Designing a minibinder against a mycobacterial cutinase

The target is a cutinase from the Mycobacteriaceae. Its binding site is a largely nonpolar stretch of beta strands flanked by helices, with charged and polar residues around the rim.

Target sequence: MKYPADNQIDVGANDMSAHIQSMANSCPNTRLVPGGYSLGAAVTDVVLAVPTQMWGFTNPLPPGSDEHIAAVALFGNGSQWVGPITNFSPAYNDRTIELCHGDDPVCHPADPNTWEANWPQHLAGAYVSSGMVNQAADFVAGKLQ

Starting binder, 68 residues: MRRPTLIWVSPDASRTVFAELREDGTIRFVVRLPDGPIINIIPVSDDPAVRLAELLGREAFRRYLERQ

The two are predicted to dock like this:
Amino acid sequence: MKYPADNQIDVGANDMSAHIQSMANSCPNTRLVPGGYSLGAAVTDVVLAVPTQMWGFTNPLPPGSDEHIAAVALFGNGSQWVGPITNFSPAYNDRTIELCHGDDPVCHPADPNTWEANWPQHLAGAYVSSGMVNQAADFVAGKLQ
Amino acid sequence: MRRPTLIWVSPDASRTVFAELREDGTIRFVVRLPDGPIINIIPVSDDPAVRLAELLGREAFRRYLERQ
Repeated sequence: MKYPADNQIDVGANDMSAHIQSMANSCPNTRLVPGGYSLGAAVTDVVLAVPTQMWGFTNPLPPGSDEHIAAVALFGNGSQWVGPITNFSPAYNDRTIELCHGDDPVCHPADPNTWEANWPQHLAGAYVSSGMVNQAADFVAGKLQ
Repeated sequence: MRRPTLIWVSPDASRTVFAELREDGTIRFVVRLPDGPIINIIPVSDDPAVRLAELLGREAFRRYLERQ
């Protein structure tokens, strides 16, 4: 249902933003790796891409917050809602890994008639068994250097 | 030097998982509900989405430490 998902995205984004700000304020040399899978990836997109208050997202990151973010890891992101973070936030362009497993209909919504058959490719276990989490780990470790 | 922390939002956007690399090389996993208390978690879970975050944190930090 769209209404509960929209409310959860705004709540999650305000919460993630508050945590990033809190950590940056208390430990200025911290290196943060925000991320998410499925709806959590969309939350991460909002936090990193939306610079001003919009709808229920009332706690945007202040300018300069990117200096505390070393890498971003997104899995199964519903790009039709927000789009890839690199389209909206050039500060993160070279430090984001965004992975879509096979024909995962959430991030590769080709033919709606195939969505039910392809749904298993969206499951968190598929991202683990395919090696994509390890791929992201390698990328993130490189950015933490 | 600088302390890496993974901030992971659960797939239903109801929880935030933190994976913090500690000085002794272990990883502290913490779950927080929006507007709720912080709950420390031992890093084993049956929730596949939490396992994804846990695996990412473990493998990223292991690689990071190996490259130091």

The binder's first strand pairs with the target's backbone from R31 to G35, while its helix lies across target F75 and the surface from A124 to L144. All structures and binding outcomes here are computed, and none has been checked by experiment. Each step mutates the working design, meaning the best binder so far. Mutated residues are always the binder's, and the partners they touch are the target's.

Step 1. P11F, P34E, A49E and Y64W replace residues touching target Y37, V11, Y37 and L144, respectively. Does predicted binding go up, go down or stay flat? Down. F11 shifts to target G12 and L39, E34 loses contact, E49 stays on Y37, and W64 adds a hydrogen bond to L144's backbone. Binder R3 and I7 lose hydrogen bonds to T30 and G35, so looser strand pairing may be the cost, though no single mutation can be blamed.

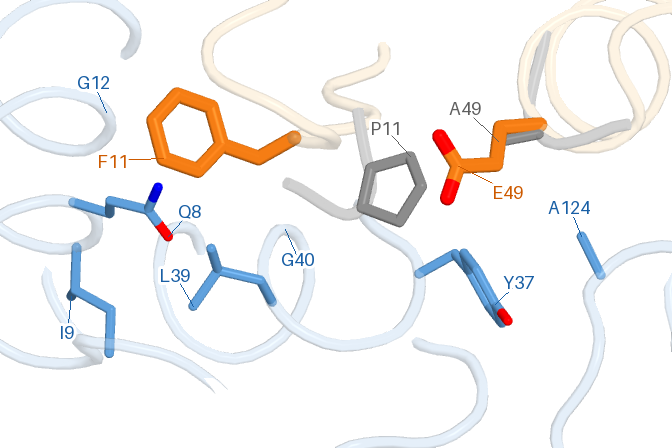
P11F and A49E near target G12, Y37 and L39, with old side chains gray, new ones orange and target residues blue. These views use one predicted model apiece and draw its polar contacts as dashes; the discussion ignores those that don't recur across predictions.

Step 2. R2K, P11L, L52H and E59P come together. R2 lies against target N29 and R31, P11 against Y37, and L52 among Y37, F75, A124, V128 and V133, while E59 grazes N134 and A137. Good idea or bad idea for binding? Bad; predicted binding drops sharply. The variant cannot be placed reliably on the target. A polar histidine in a greasy pocket or a proline within the helix could each be responsible.

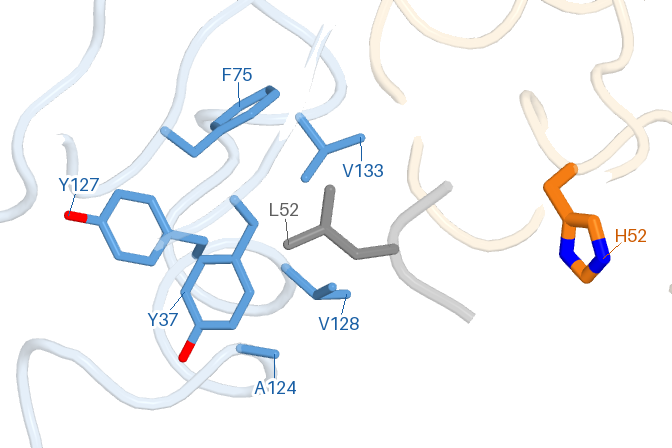
L52H, overlaid on the working design's pose, among target Y37, F75, V128 and V133.

Step 3. Q68F changes the binder's last residue, which hydrogen-bonds to target Q145. Would this make a stronger or a weaker candidate? Weaker, by prediction. F68 rests on Q145 without the hydrogen bond, binder R67 loses its salt bridge to D138, and binder I7 leaves L32. This end of the interface seems to prefer a polar partner.

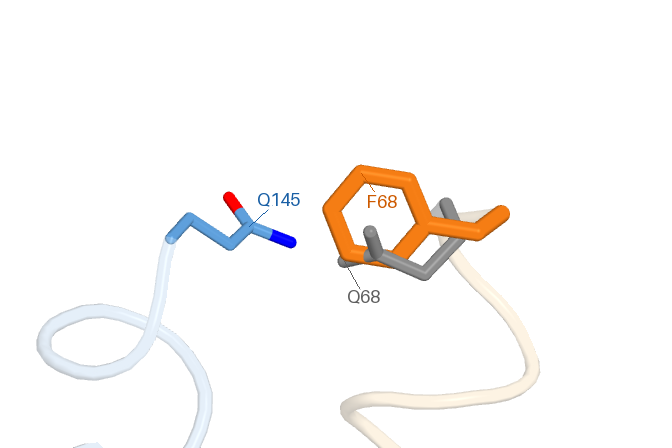
Q68F beside target Q145.

Step 4. R2Q, I7L, T16Y and A49F are combined. R2 touches target N29 and R31, I7 sits in the paired strand against M16, I20 and L32, T16 hydrogen-bonds to D15, and A49 meets Y37. Is modelled binding up, down or flat? Far down. No dependable bound structure emerges. The new rings may crowd the interface, or leucine may suit the strand less than isoleucine, but the causes cannot be separated.

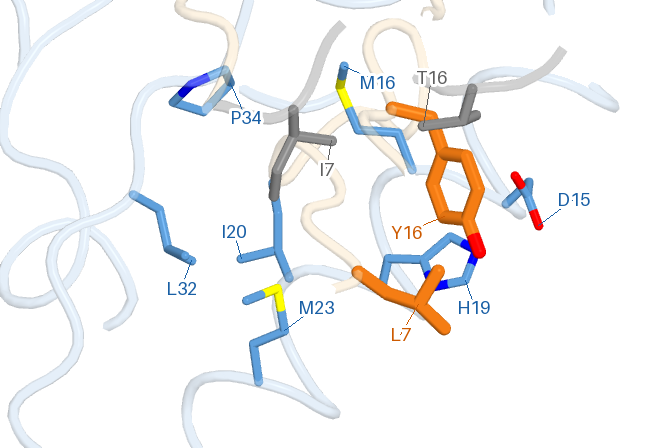
I7L and T16Y, overlaid on the working design's pose, near target D15, M16, I20 and L32.

Step 5. P11A replaces the loop proline resting on target Y37. Is that a good or a bad idea? Good; predicted affinity rises, and P11A enters the working design. A11 only brushes Y37 and binder I7 leaves L32, so the contacts do not explain the gain. Alanine may free the loop's backbone; the larger residues tried here earlier came with other mutations that could have masked such a benefit.

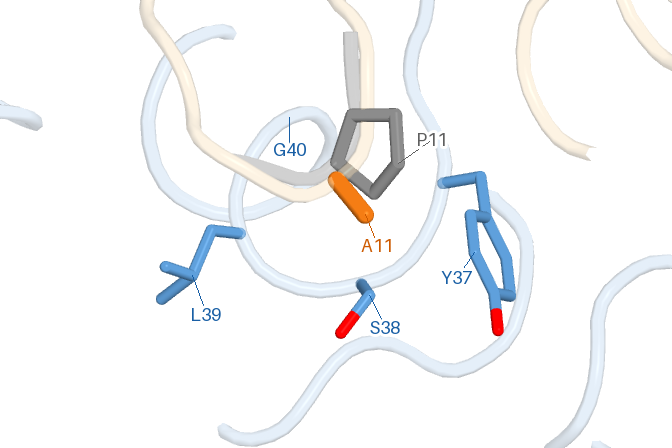
P11A beside target Y37, S38, L39 and G40.

Step 6. P4A, W8F, R51A and L52M are made together. In the working design, P4 and W8 only skim target R31 and G35, respectively, R51 has no steady partner, and L52 fills the pocket by Y37 and F75. Is the candidate stronger or weaker? Stronger, the prediction says, and all four are carried forward. A4 meets L144, F8 lies over G35, G36, Y37 and F75, and M52 adds Y127 to leucine's contacts, while A51 stays unengaged. Binder R2 and R3 gain backbone hydrogen bonds with R31. Better nonpolar fit and strand pairing probably contribute, but the credit belongs to the set.

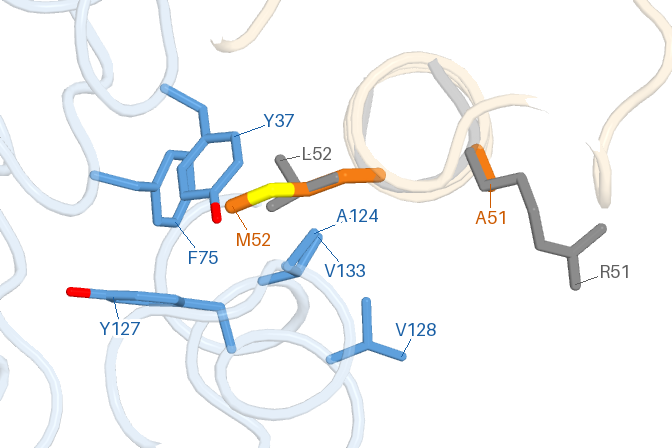
L52M and R51A, with target Y37, F75, Y127 and V133.

Step 7. L56F enlarges a helix residue seated on target F75, A136 and A137. Up, down or flat for predicted binding? Flat, so leucine stays. F56 also reaches A73, V133 and V140. The patch apparently has room for a ring, but leucine may already bury it well enough.

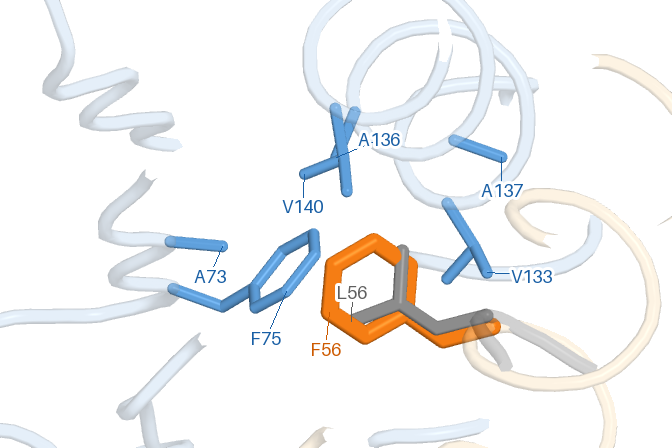
L56F among target A73, F75, V133, A136, A137 and V140.

Step 8. L55R puts a charge on a helix residue touching target V128 and V133. Good idea or bad? Neither; computed binding holds steady, and L55 remains. R55 touches both valines, probably with its hydrocarbon stem while the charged tip stays in water.

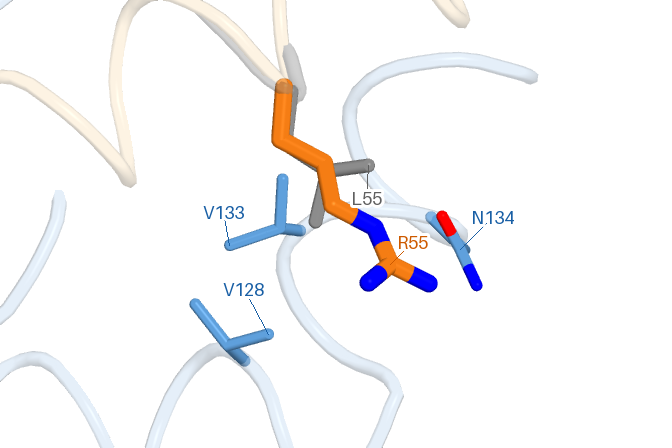
L55R near target V128, V133 and N134.

Step 9. F8Q, L56M, F61W and R67H are tried at once. F8 covers target G35 to Y37 and F75, L56 meets F75, A136 and A137, F61 touches L144, and R67 forms a salt bridge with D138. Should the variant bind more strongly or more weakly? Much more weakly, by prediction. Its position on the target is uncertain. Losing an aromatic ring over the strand and a charge at the rim are plausible causes, though neither is isolated.

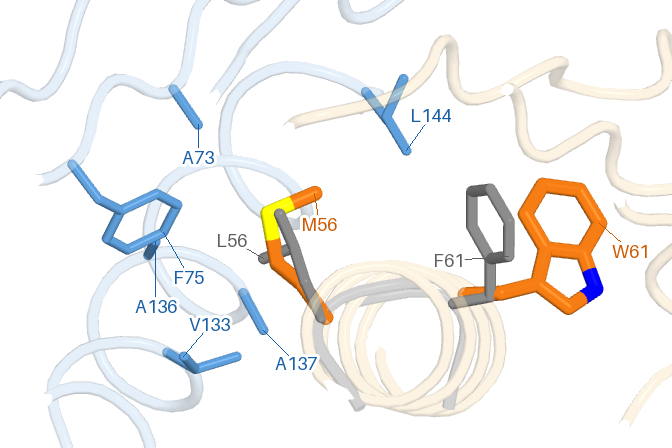
L56M and F61W, with target F75, A136, A137 and L144.

Step 10. S14T adds a methyl group to a loop residue with no lasting target contact. Does expected binding rise, fall or stay level? It stays level, and serine is kept. T14 just grazes Q8, probably too lightly to matter.

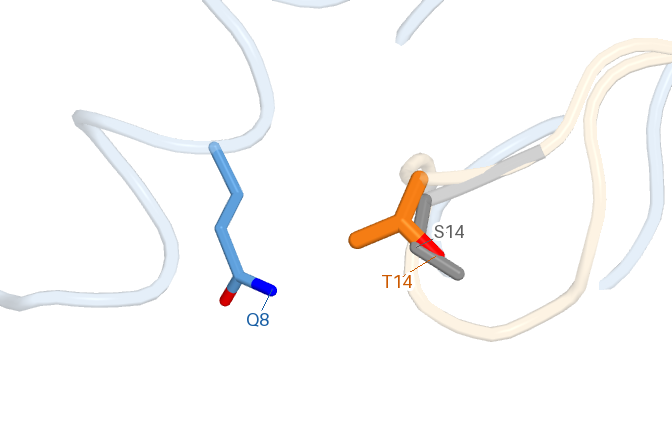
S14T near target Q8.

Step 11. R32K alters a third-strand residue that forms a salt bridge with target D15 and both leans on and hydrogen-bonds to H19. Is it a good move or a bad one? Neither, really; predicted binding is about the same, and R32 stays. Lysine keeps the salt bridge and the packing but loses the hydrogen bond, suggesting that this bond is dispensable.

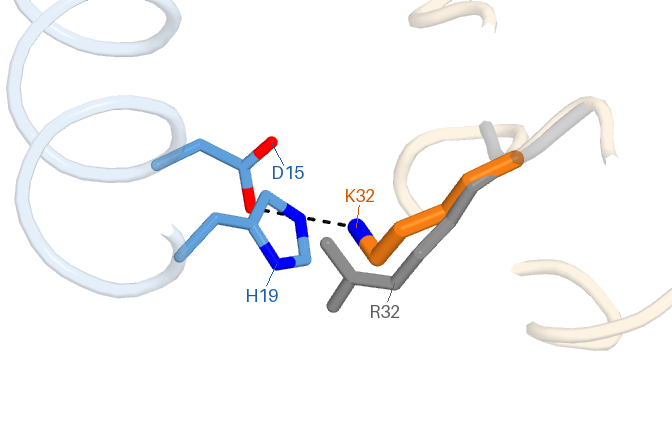
R32K beside target D15 and H19.

Step 12. E59P, on its own, changes the helix residue that grazes target N134 and A137. A stronger candidate or a weaker one? Far weaker, as modelled. No trustworthy bound arrangement is found. Proline lacks the backbone NH that a helix needs, so it probably distorts the segment carrying binder M52 and L56. This mutation could also account for step 2, leaving the effect of L52H unknown.

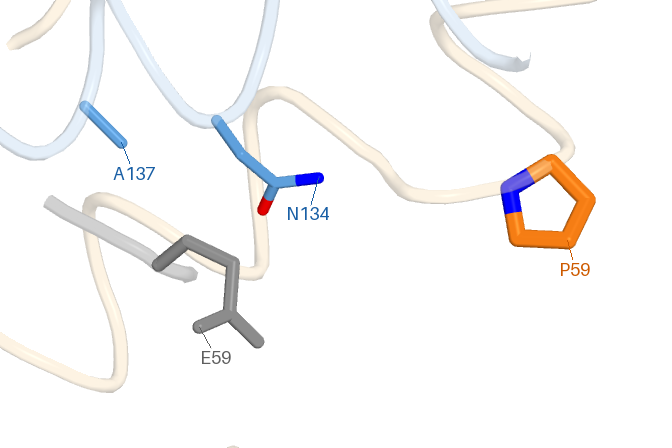
E59P, overlaid on the working design's pose, near target N134 and A137.

Step 13. A11W enlarges a loop residue that now rests on target Y37 and shares a backbone hydrogen bond with L39. Is predicted binding up, down or flat? Flat, so alanine remains. W11 keeps both contacts and adds a backbone bond with Y37. Bulk seems tolerated, which suggests that step 5 gained from removing proline and that the accompanying mutations drove the losses in steps 1 and 2.

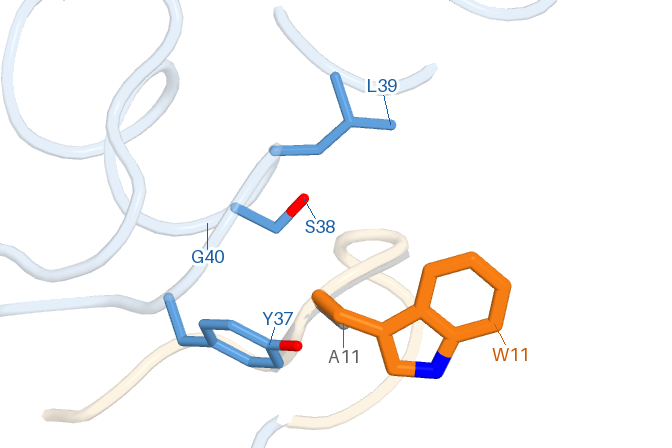
A11W beside target Y37, S38, L39 and G40.

Step 14. E59R reverses the charge of the residue skimming target N134 and A137. Good idea or bad idea? Neither; modelled binding holds, and E59 stays. R59 settles against both and forms a salt bridge with D138, but binder R63 loses its packing against A137 and D138, so the changes may cancel. Tolerance of either charge supports a backbone explanation for proline's effect.

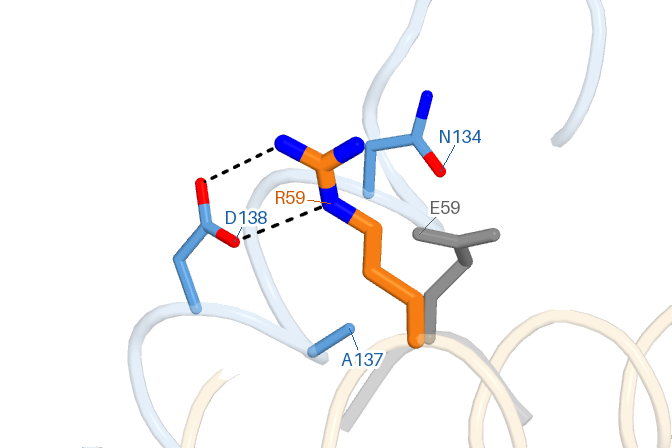
E59R near target N134, A137 and D138.

Step 15. L56E puts an acid in place of the leucine against target F75, A136 and A137. Would the candidate be stronger or weaker? Much weaker, according to the prediction. There is no reliable complex to inspect. Since phenylalanine is accepted here, the likely problem is burying a charge on a nonpolar patch with nothing to pair with.

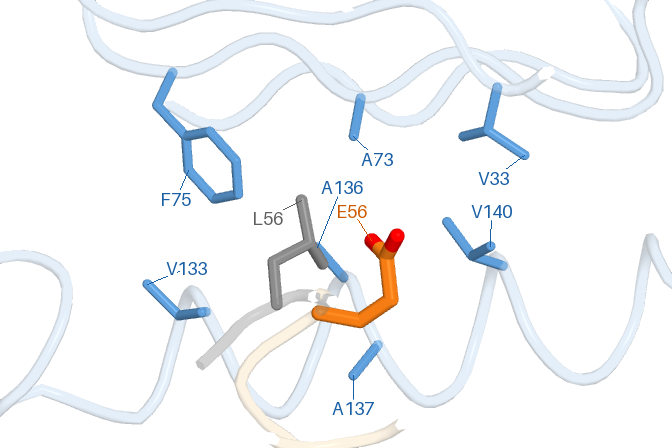
L56E, overlaid on the working design's pose, among target F75, V133, A136 and A137.

Step 16. V9H changes a strand residue that touches target M16, G40 and V43 and pairs with the backbone of G35 and Y37. Does computed binding go up, go down or stay flat? It stays flat, and valine is retained. H9 preserves all these contacts and adds G12. The backbone pairing may matter more here than the exact side chain.

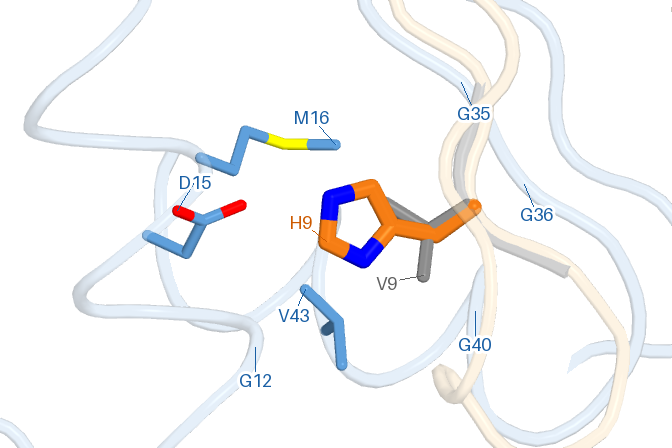
V9H among target G12, M16, G35, G40 and V43.

The best design overall is the one from step 6, carrying P4A, W8F, P11A, R51A and L52M. It is predicted to bind far better than the starting binder, and its interface is modelled with confidence.

Final binder: MRRATLIFVSADASRTVFAELREDGTIRFVVRLPDGPIINIIPVSDDPAVAMAELLGREAFRRYLERQ

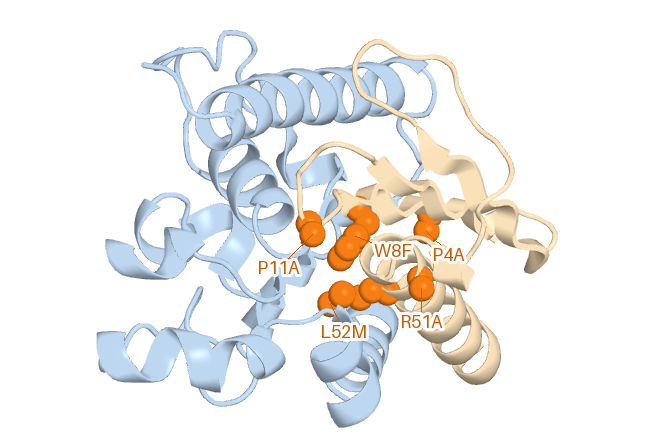
The final complex, with the target pale blue, the binder pale orange and the side chains that differ from the start as orange spheres.

The predictions favor a binder that pairs a strand with this target and covers the neighboring nonpolar surface with a helix. Binder R3, T5, I7 and V9 make backbone hydrogen bonds along target R31 to Y37, and binder S10 and A11 extend them to G40 and L39. Position 9 accepts valine or histidine, and position 11 alanine or tryptophan in preference to proline. The center favors hydrophobic side chains: binder F8 over target G35 to Y37, binder M52 between target Y37, F75 and Y127, and leucine or phenylalanine at 56.

At the rim, the favored designs keep a positive residue at 32 facing target D15, binder R67 facing target D138, and a hydrogen-bonding residue at 68 for target Q145. Binder positions 14, 55 and 59 allow some variation, although extra contacts alone bring no predicted gain. The clearest things to avoid are proline at helix position 59, an acid at 56 and, less severely, phenylalanine in place of the terminal glutamine.